The target is a BON domain-containing protein from Actinomycetes.

Target sequence: VGVVARRDLLRTLLHDDDVIAAKVRALLDDYAGSRRRWTVEVTGGAVVIGGEFADAAERAVVAALAHTAAGVTDVSLRPATGVRLGWDD

Starting nanobody sequence, numbered sequentially rather than by an antibody scheme: QVQLQESGGGLVQAGGSLRLSCAASGRTFSIEAMGWFRQAPGKEREFVATILVKDGGTYYTDSVKGRFTISRDNAKNTVYLQMNSLKPDDTAVYYCAALAEVGYDPYYYNYKLYWGQGTQVTVSS

Computed backbone of the complex, before any changes:
């Protein structure tokens, strides 16, 4: 196809979230290696990371790392239990 | 909002030491963790160290373990990064970061990250 790179606009939107997700996964892999199997979902720059978190320190590191990826606007962590632990963790 | 001001960067020879400081101001009551990231030219910003505000727990990236120490003063508004045995590979702009939890949600931990302006650390061979 020698025409315009048709739909670079739409593909740019899709690749932005996919690119963000790939970057966040790479950052988390560098941090934890294979010790954690976190899921990463990105929609319009909002990142949701699901899985097990050992403690508040790990949650803080994970959230901060995800925030370093370009295009990230918000980070939410979803514990594997489906409900947050109590007040003090 | 939270404002962060770093200081302490500079030029140092390999094997030397530097101590970075980061003072937080503004709505500091919501801060859950503070830490340091760094970015070398042409590279992505990478995690260095973090300290939990509540219990003082610390985490470090592997490449700095044993050489860098993060700490927080008793006033709880300032964190430090003591960098010993510096190597040329430690050359980077170092950014202070503060992670604040925003809003209550029974299913999610929602976070916003605030950044300082950065301080340059240059380690010459």
């Amino acid at each position: 196809v020698g025409v315009v790179a048709r739909r670079d606009l739409l593909r740019t939107l899709l690749h932005d979230d996919d690119v963000i997700a790939a970057k966040v996964r790479a950052l988390l892999d560098d941090y934890a290696g294979s010790r954690r199997r976190w899921t990463v979902e990105v929609t319009g720059g909002a990142v949701v990371i699901g899985g097990e978190f050992a403690d508040a320190a790990e949650r803080a590191v994970v959230a901060a790392l995800a925030h370093t990826a370009a295009g990230v606007t918000d980070v939410s962590l979803r514990p594997a239990t489906g409900v947050r632990l109590g007040w003090d963790d | 909002q939270v404002q962060l001001q770093e200081s302490g960067g500079g030029l140092v020879q390999a094997g030397g030491s530097l101590r970075l400081s980061c003072a937080a101001s503004g709505r500091t009551f919501s801060i859950e963790a503070m830490g340091w990231f760094r970015q070398a030219p042409g590279k992505e910003r990478e995690f260095v160290a973090t300290i939990l505000v509540k219990d003082g727990g610390t985490y470090y990236t592997d490449s700095v373990k044993g050489r860098f120490t993060i700490s927080r003063d008793n006033a709880k508004n300032t964190v430090y990064l003591q960098m010993n045995s510096l190597k040329p590979d430690d050359t980077a702009v170092y950014y202070c970061a503060a992670l604040a939890e925003v809003g209550y949600d029974p299913y999610y931990y929602n976070y916003k990250l605030y950044w300082g302006q950065g301080t340059q650390v240059t380690v010459s061979s």

Every structure described here, and every gain, loss or lack of change in binding, is a computational estimate rather than a measurement.

## Variant 1: positions 108 and 111

Is binding preserved when the binder has Y to F at position 108 and Y to A at position 111? No, it is predicted to be greatly reduced.

In the starting binder's CDR3 loop, Y108 rests against target V48, S76 and R78. Binder Y111 lies against target A63 and L77 and pairs its backbone with that of V75. The mutations remove a hydroxyl and a whole aromatic ring, respectively. The ring seems the greater loss, but the variant cannot be placed reliably on the target, and the two effects cannot be separated. The starting design remains the parent sequence.

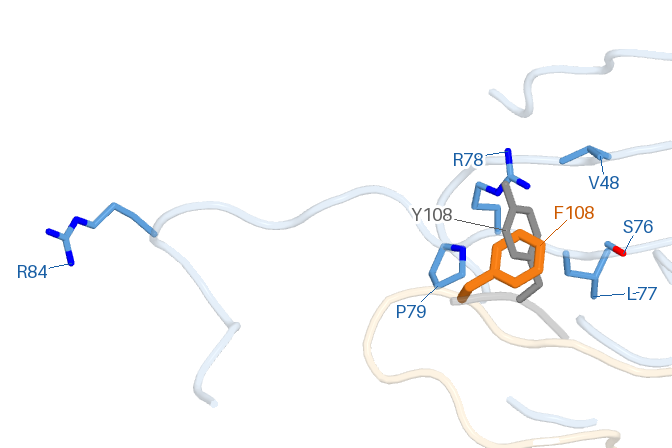
Y to F at position 108 near target V48, S76 and R78, with the old side chain gray, the new one orange and target residues blue. In every panel, a dashed line is a polar contact in that particular model; the text goes by what most predictions agree on, which may be fewer bonds.

## Variant 2: positions 101 and 106

Will E to G at position 101 and P to S at position 106 let the binder engage the target more strongly? No, less strongly, according to the prediction.

Both original residues hold target R84, E101 by a salt bridge and P106 by a hydrogen bond between backbones. Glycine removes the charge, and both replacements may loosen CDR3, although there is no dependable model of the complex to check this against. Neither mutation is kept.

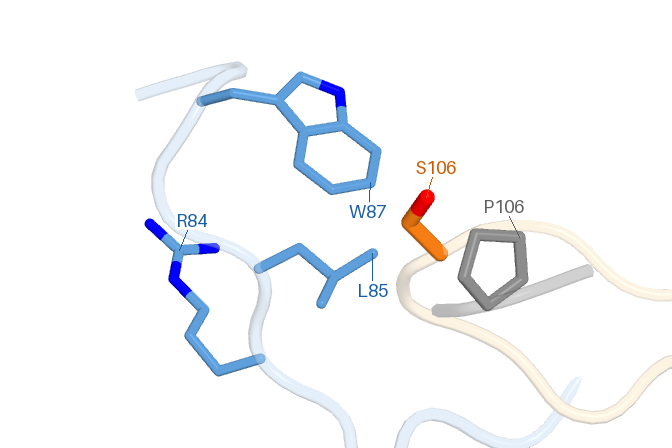
P to S at position 106, beside target R84, L85 and W87.

## Variant 3: position 110

How is the thermodynamic favourability of binding affected by N to S at position 110? It is computed to be essentially unaffected.

Binder N110 hydrogen-bonds to target S76, and serine does the same. Either small polar side chain apparently serves, and the parent sequence keeps N110.

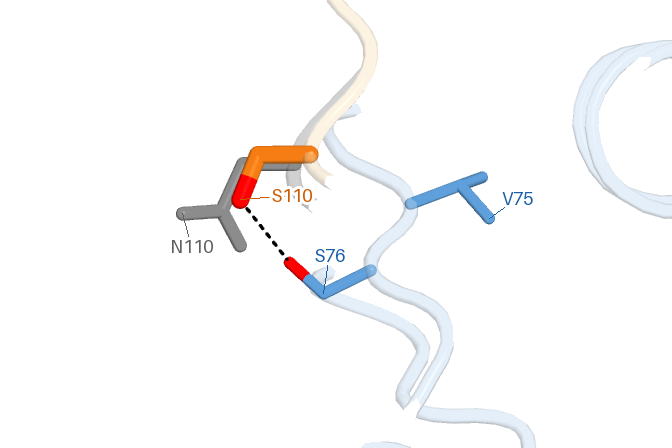
N to S at position 110, beside target V75 and S76.

## Variant 4: positions 33 and 103

Good or bad for binding: A to L at position 33 with G to S at position 103? Good, the prediction says.

In CDR1, binder A33 makes no lasting contact, whereas leucine reaches A60 and V61 on a target helix. Position 103 has no stable contact before or after. Covering the nonpolar helix surface is the likelier source of the gain, though neither mutation is tested alone. Both enter the parent sequence.

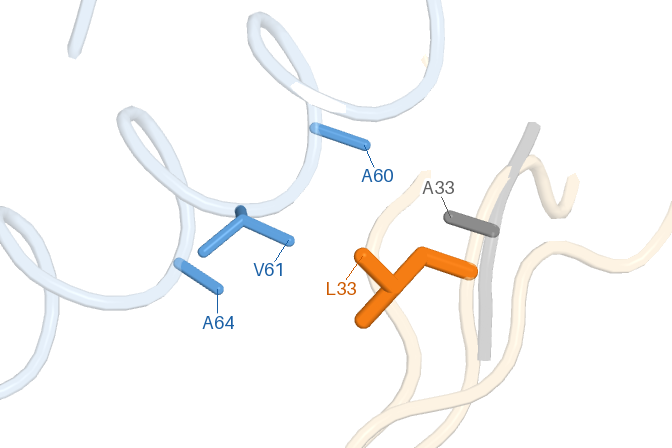
A to L at position 33, with target A60, V61 and A64.

## Variant 5: positions 33 and 59

What happens to binding with L to I at position 33 and Y to R at position 59? It is predicted to go down.

Isoleucine keeps target A60 but loses V61. In CDR2, binder Y59 touches target V61, and the arginine retains this while adding target A57, E58 and a salt bridge to target D55. Framework contacts shift too: binder F47 gains target Y31 and V61, while binder F37 leaves target T68. The salt bridge may not repay the disturbed nonpolar fit. Both mutations are discarded.

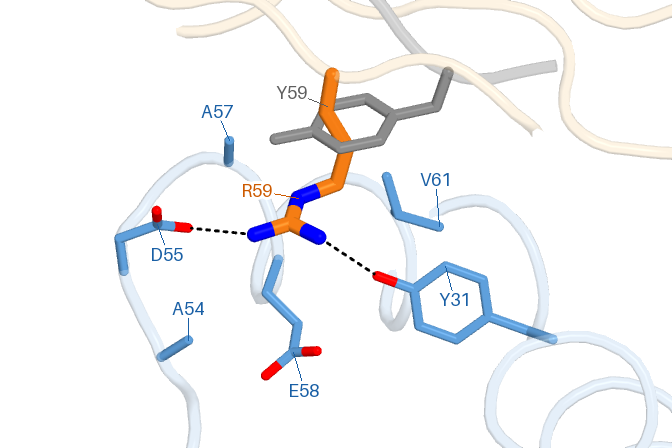
Y to R at binder position 59, with target D55, A57, E58 and V61.

## Variant 6: positions 52 and 109

Is binding preserved with L to F at position 52 and Y to S at position 109? No, predicted binding falls sharply.

Binder L52 sits against target A57. Binder Y109 nestles among target R59, L77, P79 and R84, with a backbone hydrogen bond to L77. Serine could leave that space empty, and phenylalanine could crowd the helix, but with no trustworthy bound arrangement both ideas remain conjecture. The parent sequence stands.

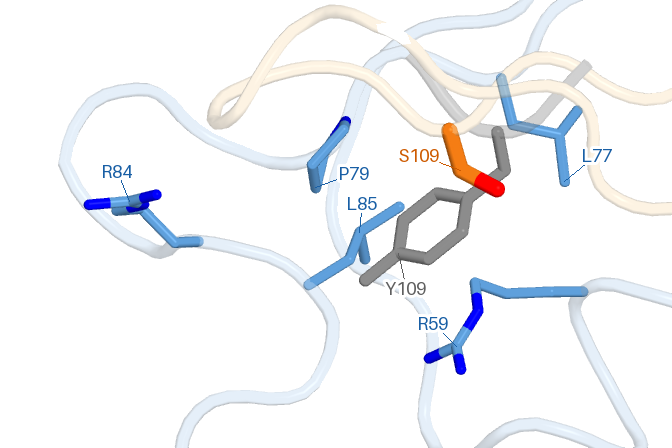
Y to S at position 109, among target R59, L77, P79 and R84.

## Variant 7: position 109

Will Y to F at position 109 let the binder engage the target more strongly? No, about as strongly in the model.

Phenylalanine keeps the same packing partners and the backbone bond to target L77. Nearby, binder Y104 loses its packing against target W87, and binder D105 its bond to target R84, at no evident cost. The ring at position 109 therefore seems to matter more than its hydroxyl. The parent sequence retains Y109.

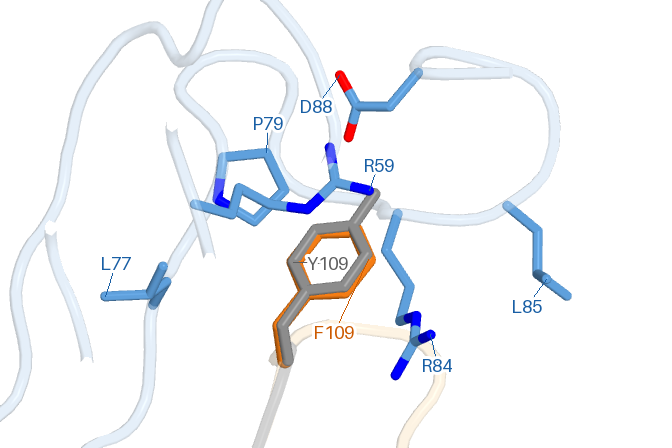
Y to F at position 109, among target R59, L77, P79 and R84.

## Variant 8: position 113

How is the thermodynamic favourability of binding affected by L to D at position 113? It is computed to drop steeply.

Binder L113 lies against target A64 and H67. Aspartate stays with H67 and even hydrogen-bonds to it, but loses A64. That bond probably cannot compensate for giving up hydrophobic contact and partly shielding a charge from water. The mutation is discarded.

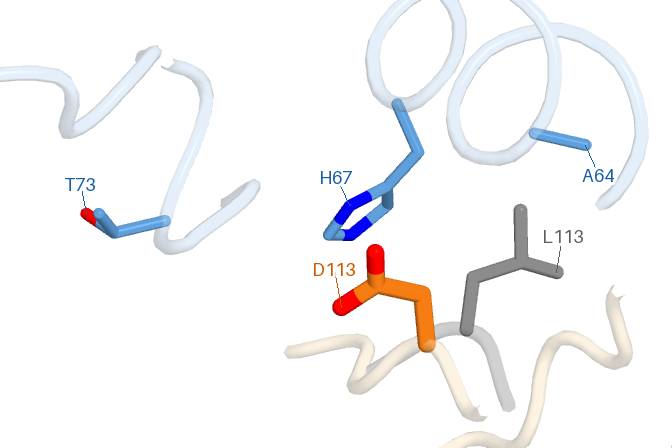
L to D at position 113, near target A64, H67 and T73.

## Variant 9: positions 99 and 101

Good or bad for binding: L to V at position 99 with E to D at position 101? Very bad, by the prediction.

Both side chains become shorter. Binder L99 covers target A60 and A63, while valine only grazes A60 and A64. Aspartate here loses the salt bridge to target R84, and binder Y111 loses a backbone hydrogen bond to target H67. Reduced reach is a plausible cause, with the blame undivided between the mutations. Neither is carried forward.

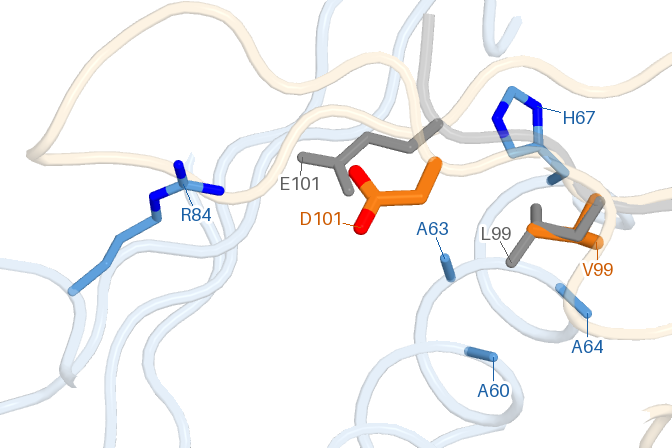
L to V at position 99 and E to D at position 101, with target A60, A63, A64 and R84.

## Variant 10: positions 101 and 105

What happens to binding with E to D at position 101 and D to E at position 105? It is expected to stay put.

This time binder D101 does form the salt bridge to target R84, so aspartate is not inherently too short. Position 105 loses its backbone bond to R84 and only brushes target R84 and W87, while binder S103 gains a hydrogen bond to R84. The loop seems able to hold this arginine in several ways. The parent sequence is unchanged.

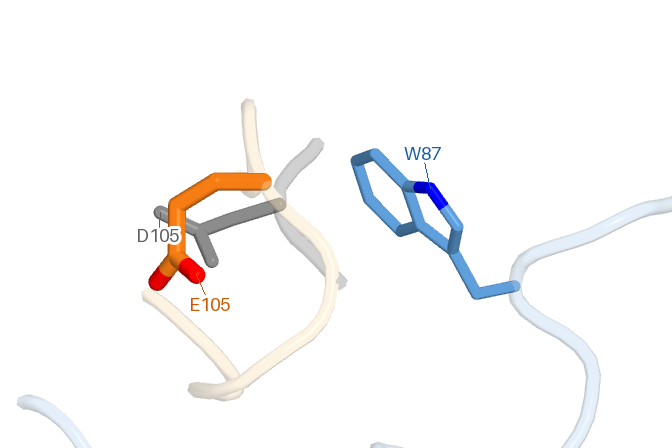
D to E at position 105, beside target W87.

## Variant 11: positions 99 and 108

Is binding preserved with L to T at position 99 and Y to L at position 108? No, it is reduced in the prediction.

Threonine, smaller and more polar than leucine, merely skims target A60, A63 and A64. Leucine at position 108 keeps target S76, R78 and the backbone bond to R84, but no longer reaches V48. Thinner nonpolar packing at either site could explain the decline. Both mutations are dropped.

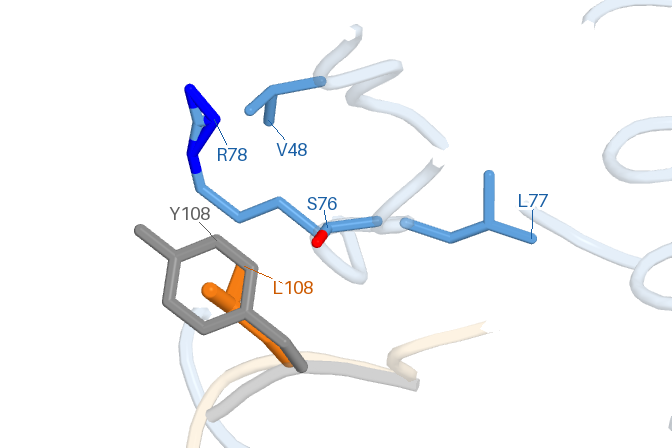
Y to L at position 108, with target V48, S76, L77 and R78.

## Variant 12: positions 59 and 101

Will Y to E at position 59 and E to Q at position 101 let the binder engage the target more strongly? No, the modelled binding is weaker.

Glutamate at position 59 gives up the tyrosine's contact with target V61 and finds no steady partner. Glutamine at position 101 hydrogen-bonds to target R84 but lacks the charge for a salt bridge. Either loss may contribute, and the parent sequence stands.

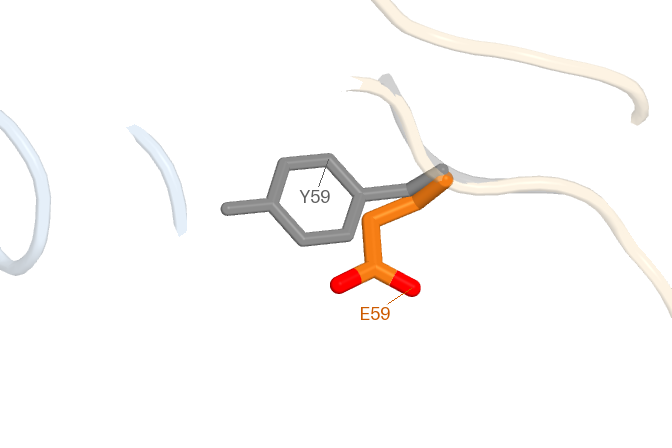
Y to E at position 59, with the old binder overlaid on the new pose and no target residue near enough to draw.

## Variant 13: positions 50 and 109

How is the thermodynamic favourability of binding affected by T to A at position 50 and Y to E at position 109? It is predicted to fall a long way.

Alanine loses the faint contact of binder T50 with target V61. Glutamate keeps the backbone bond to target L77 and forms salt bridges with target R59 and R84, but the ring's packing against L77 and P79 disappears. Binder L33 also slips off target V61. Charge pairing seems a poor substitute for the ring, although position 50 may share the blame. Neither mutation is kept.

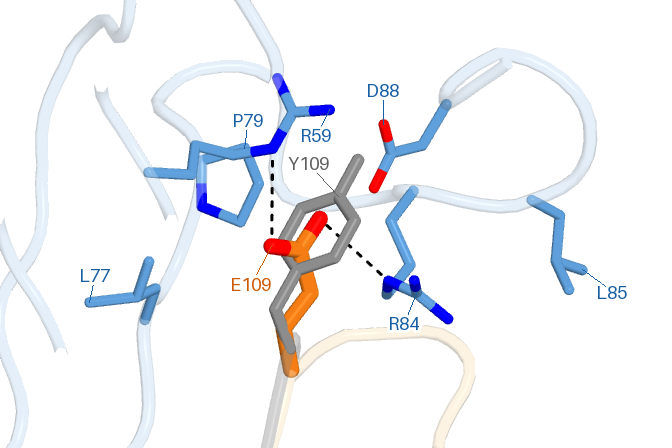
Y to E at position 109, among target R59, L77, P79 and R84.

## Variant 14: positions 99 and 112

Good or bad for binding: L to M at position 99 with K to S at position 112? Bad, as computed.

Methionine keeps target A60 and A63 and adds A64, while position 112 only grazes the target with either residue. Binder L33 loses target V61, perhaps displaced by the methionine, but the contacts give no clear explanation. The parent sequence is unchanged.

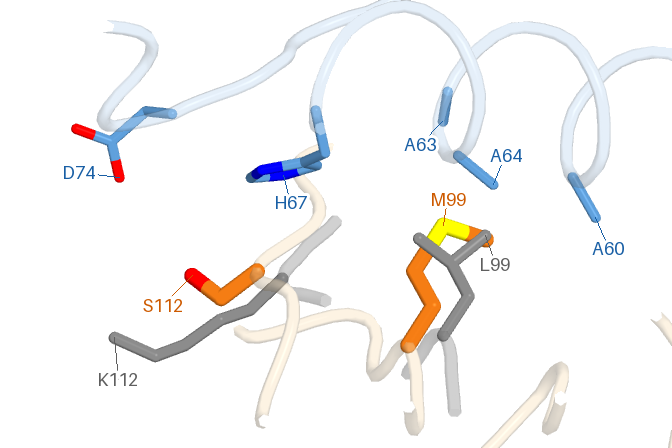
L to M at position 99 and K to S at position 112, with target A60, A63, A64, H67 and D74.

## Variant 15: positions 55 and 104

What happens to binding with D to S at position 55 and Y to D at position 104? It is predicted to go up.

Binder position 55 has no stable target contact in either form. Binder Y104 lies against target R84 and W87 and hydrogen-bonds to the W87 backbone, all of which aspartate gives up. The contacts do not explain the gain, and neither mutation can be credited alone. Both join the parent sequence.

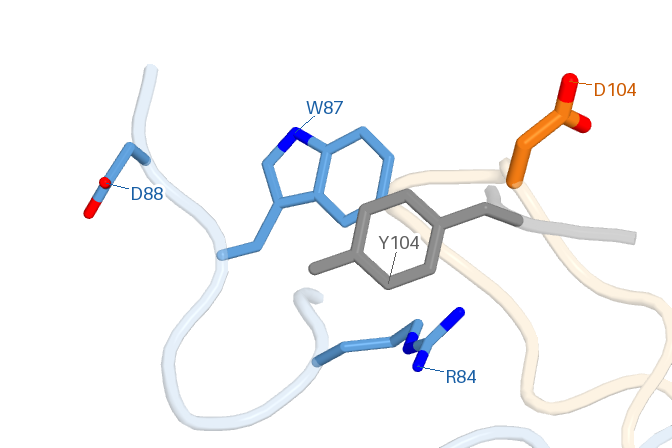
Y to D at position 104, with target R84, W87 and D88.

## Variant 16: position 111

Is binding preserved with Y to V at position 111? No, it is expected to be much weaker.

In the parent sequence, Y111 spans target R59 and A63 on the helix and L77 on the strand. Valine keeps the backbone bond to target V75 but touches V75 and W87 instead, and binder L33 loses target V61 and A64. This single mutation suggests that backbone pairing is insufficient without a large side chain between helix and strand. Y111 stays.

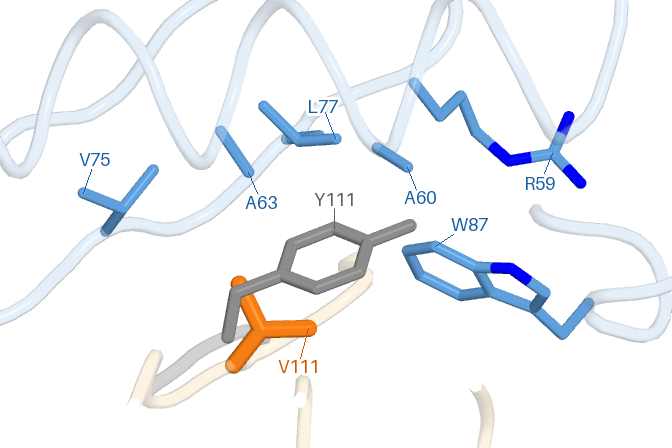
Y to V at position 111, with target R59, A63, V75, L77 and W87.

## Variant 17: position 107

Will Y to G at position 107 let the binder engage the target more strongly? No, predicted binding is about the same.

Binder Y107 leans on target V83, whereas glycine just brushes L77, R78 and P79. Binder P106 also loses its backbone bond to target R84, and binder Y108 its contact with target S76. The ring appears dispensable, perhaps because its partner lies on an adaptable loop. The parent sequence keeps Y107.

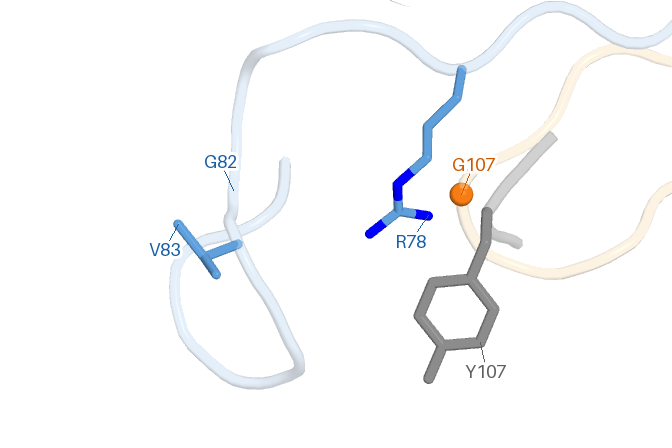
Y to G at position 107, near target R78, G82 and V83.

## Variant 18: position 113

How is the thermodynamic favourability of binding affected by L to M at position 113? It is computed to go up.

In the current parent sequence, L113 contacts only target H67, while methionine reaches A64 as well. The framework also gains contacts: binder R45 hydrogen-bonds to the backbone of target H67 and T68, and binder F47 meets target L65. A flexible nonpolar chain may seat the binder better along the helix, consistent with aspartate's poor showing here. The mutation is kept.

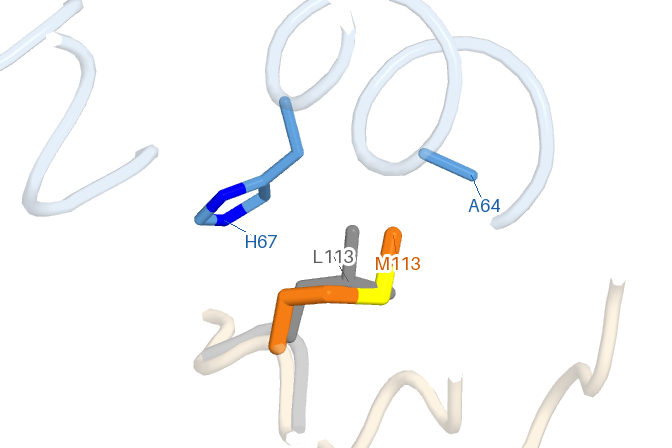
L to M at position 113, beside target A64 and H67.

## The resulting design

Variant 18 is the best overall, with predicted binding far better than that of the start and a confidently modelled interface. It carries A to L at position 33, D to S at position 55, G to S at position 103, Y to D at position 104 and L to M at position 113.

Final sequence: QVQLQESGGGLVQAGGSLRLSCAASGRTFSIELMGWFRQAPGKEREFVATILVKSGGTYYTDSVKGRFTISRDNAKNTVYLQMNSLKPDDTAVYYCAALAEVSDDPYYYNYKMYWGQGTQVTVSS

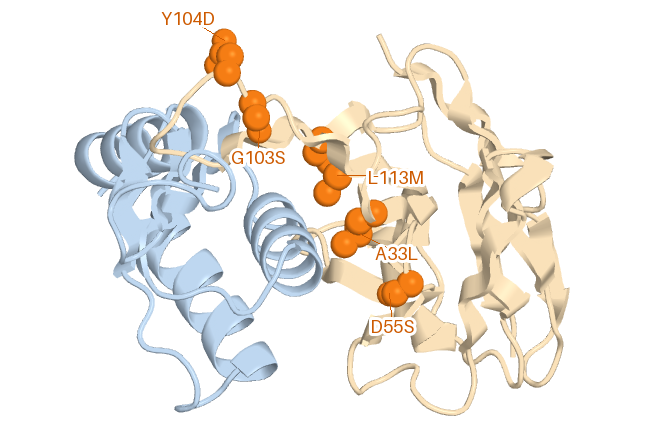
The whole final complex, with the target pale blue, the binder pale orange and side chains that differ from the start as orange spheres.

## What the target wants from a binder

The predictions favour aromatic rings at binder positions 109 and 111, where the backbone pairs with the target strand at L77 and V75 and the side chains lie against target R59 and L77. Tyrosine or phenylalanine serves at 109, and tyrosine is preferred at 111. Binder Y108 also looks worth keeping, though it is only changed alongside other residues.

Along the target helix from A60 to H67, they favour hydrophobic side chains with enough reach and a suitable shape: binder L33, Y59, L99 and M113. Of these, only position 113 is tested in isolation.

Among polar contacts, they favour an acidic residue at binder position 101 for target R84, and accept asparagine or serine at 110 for target S76. Binder positions 104 and 107 need not be aromatic, and S55 with D104 is favoured as a pair, for unclear reasons.

The predictions argue against small side chains at binder positions 99, 109 and 111, and against trading nonpolar packing for charge at 59, 109 or 113, even where a new salt bridge or hydrogen bond appears.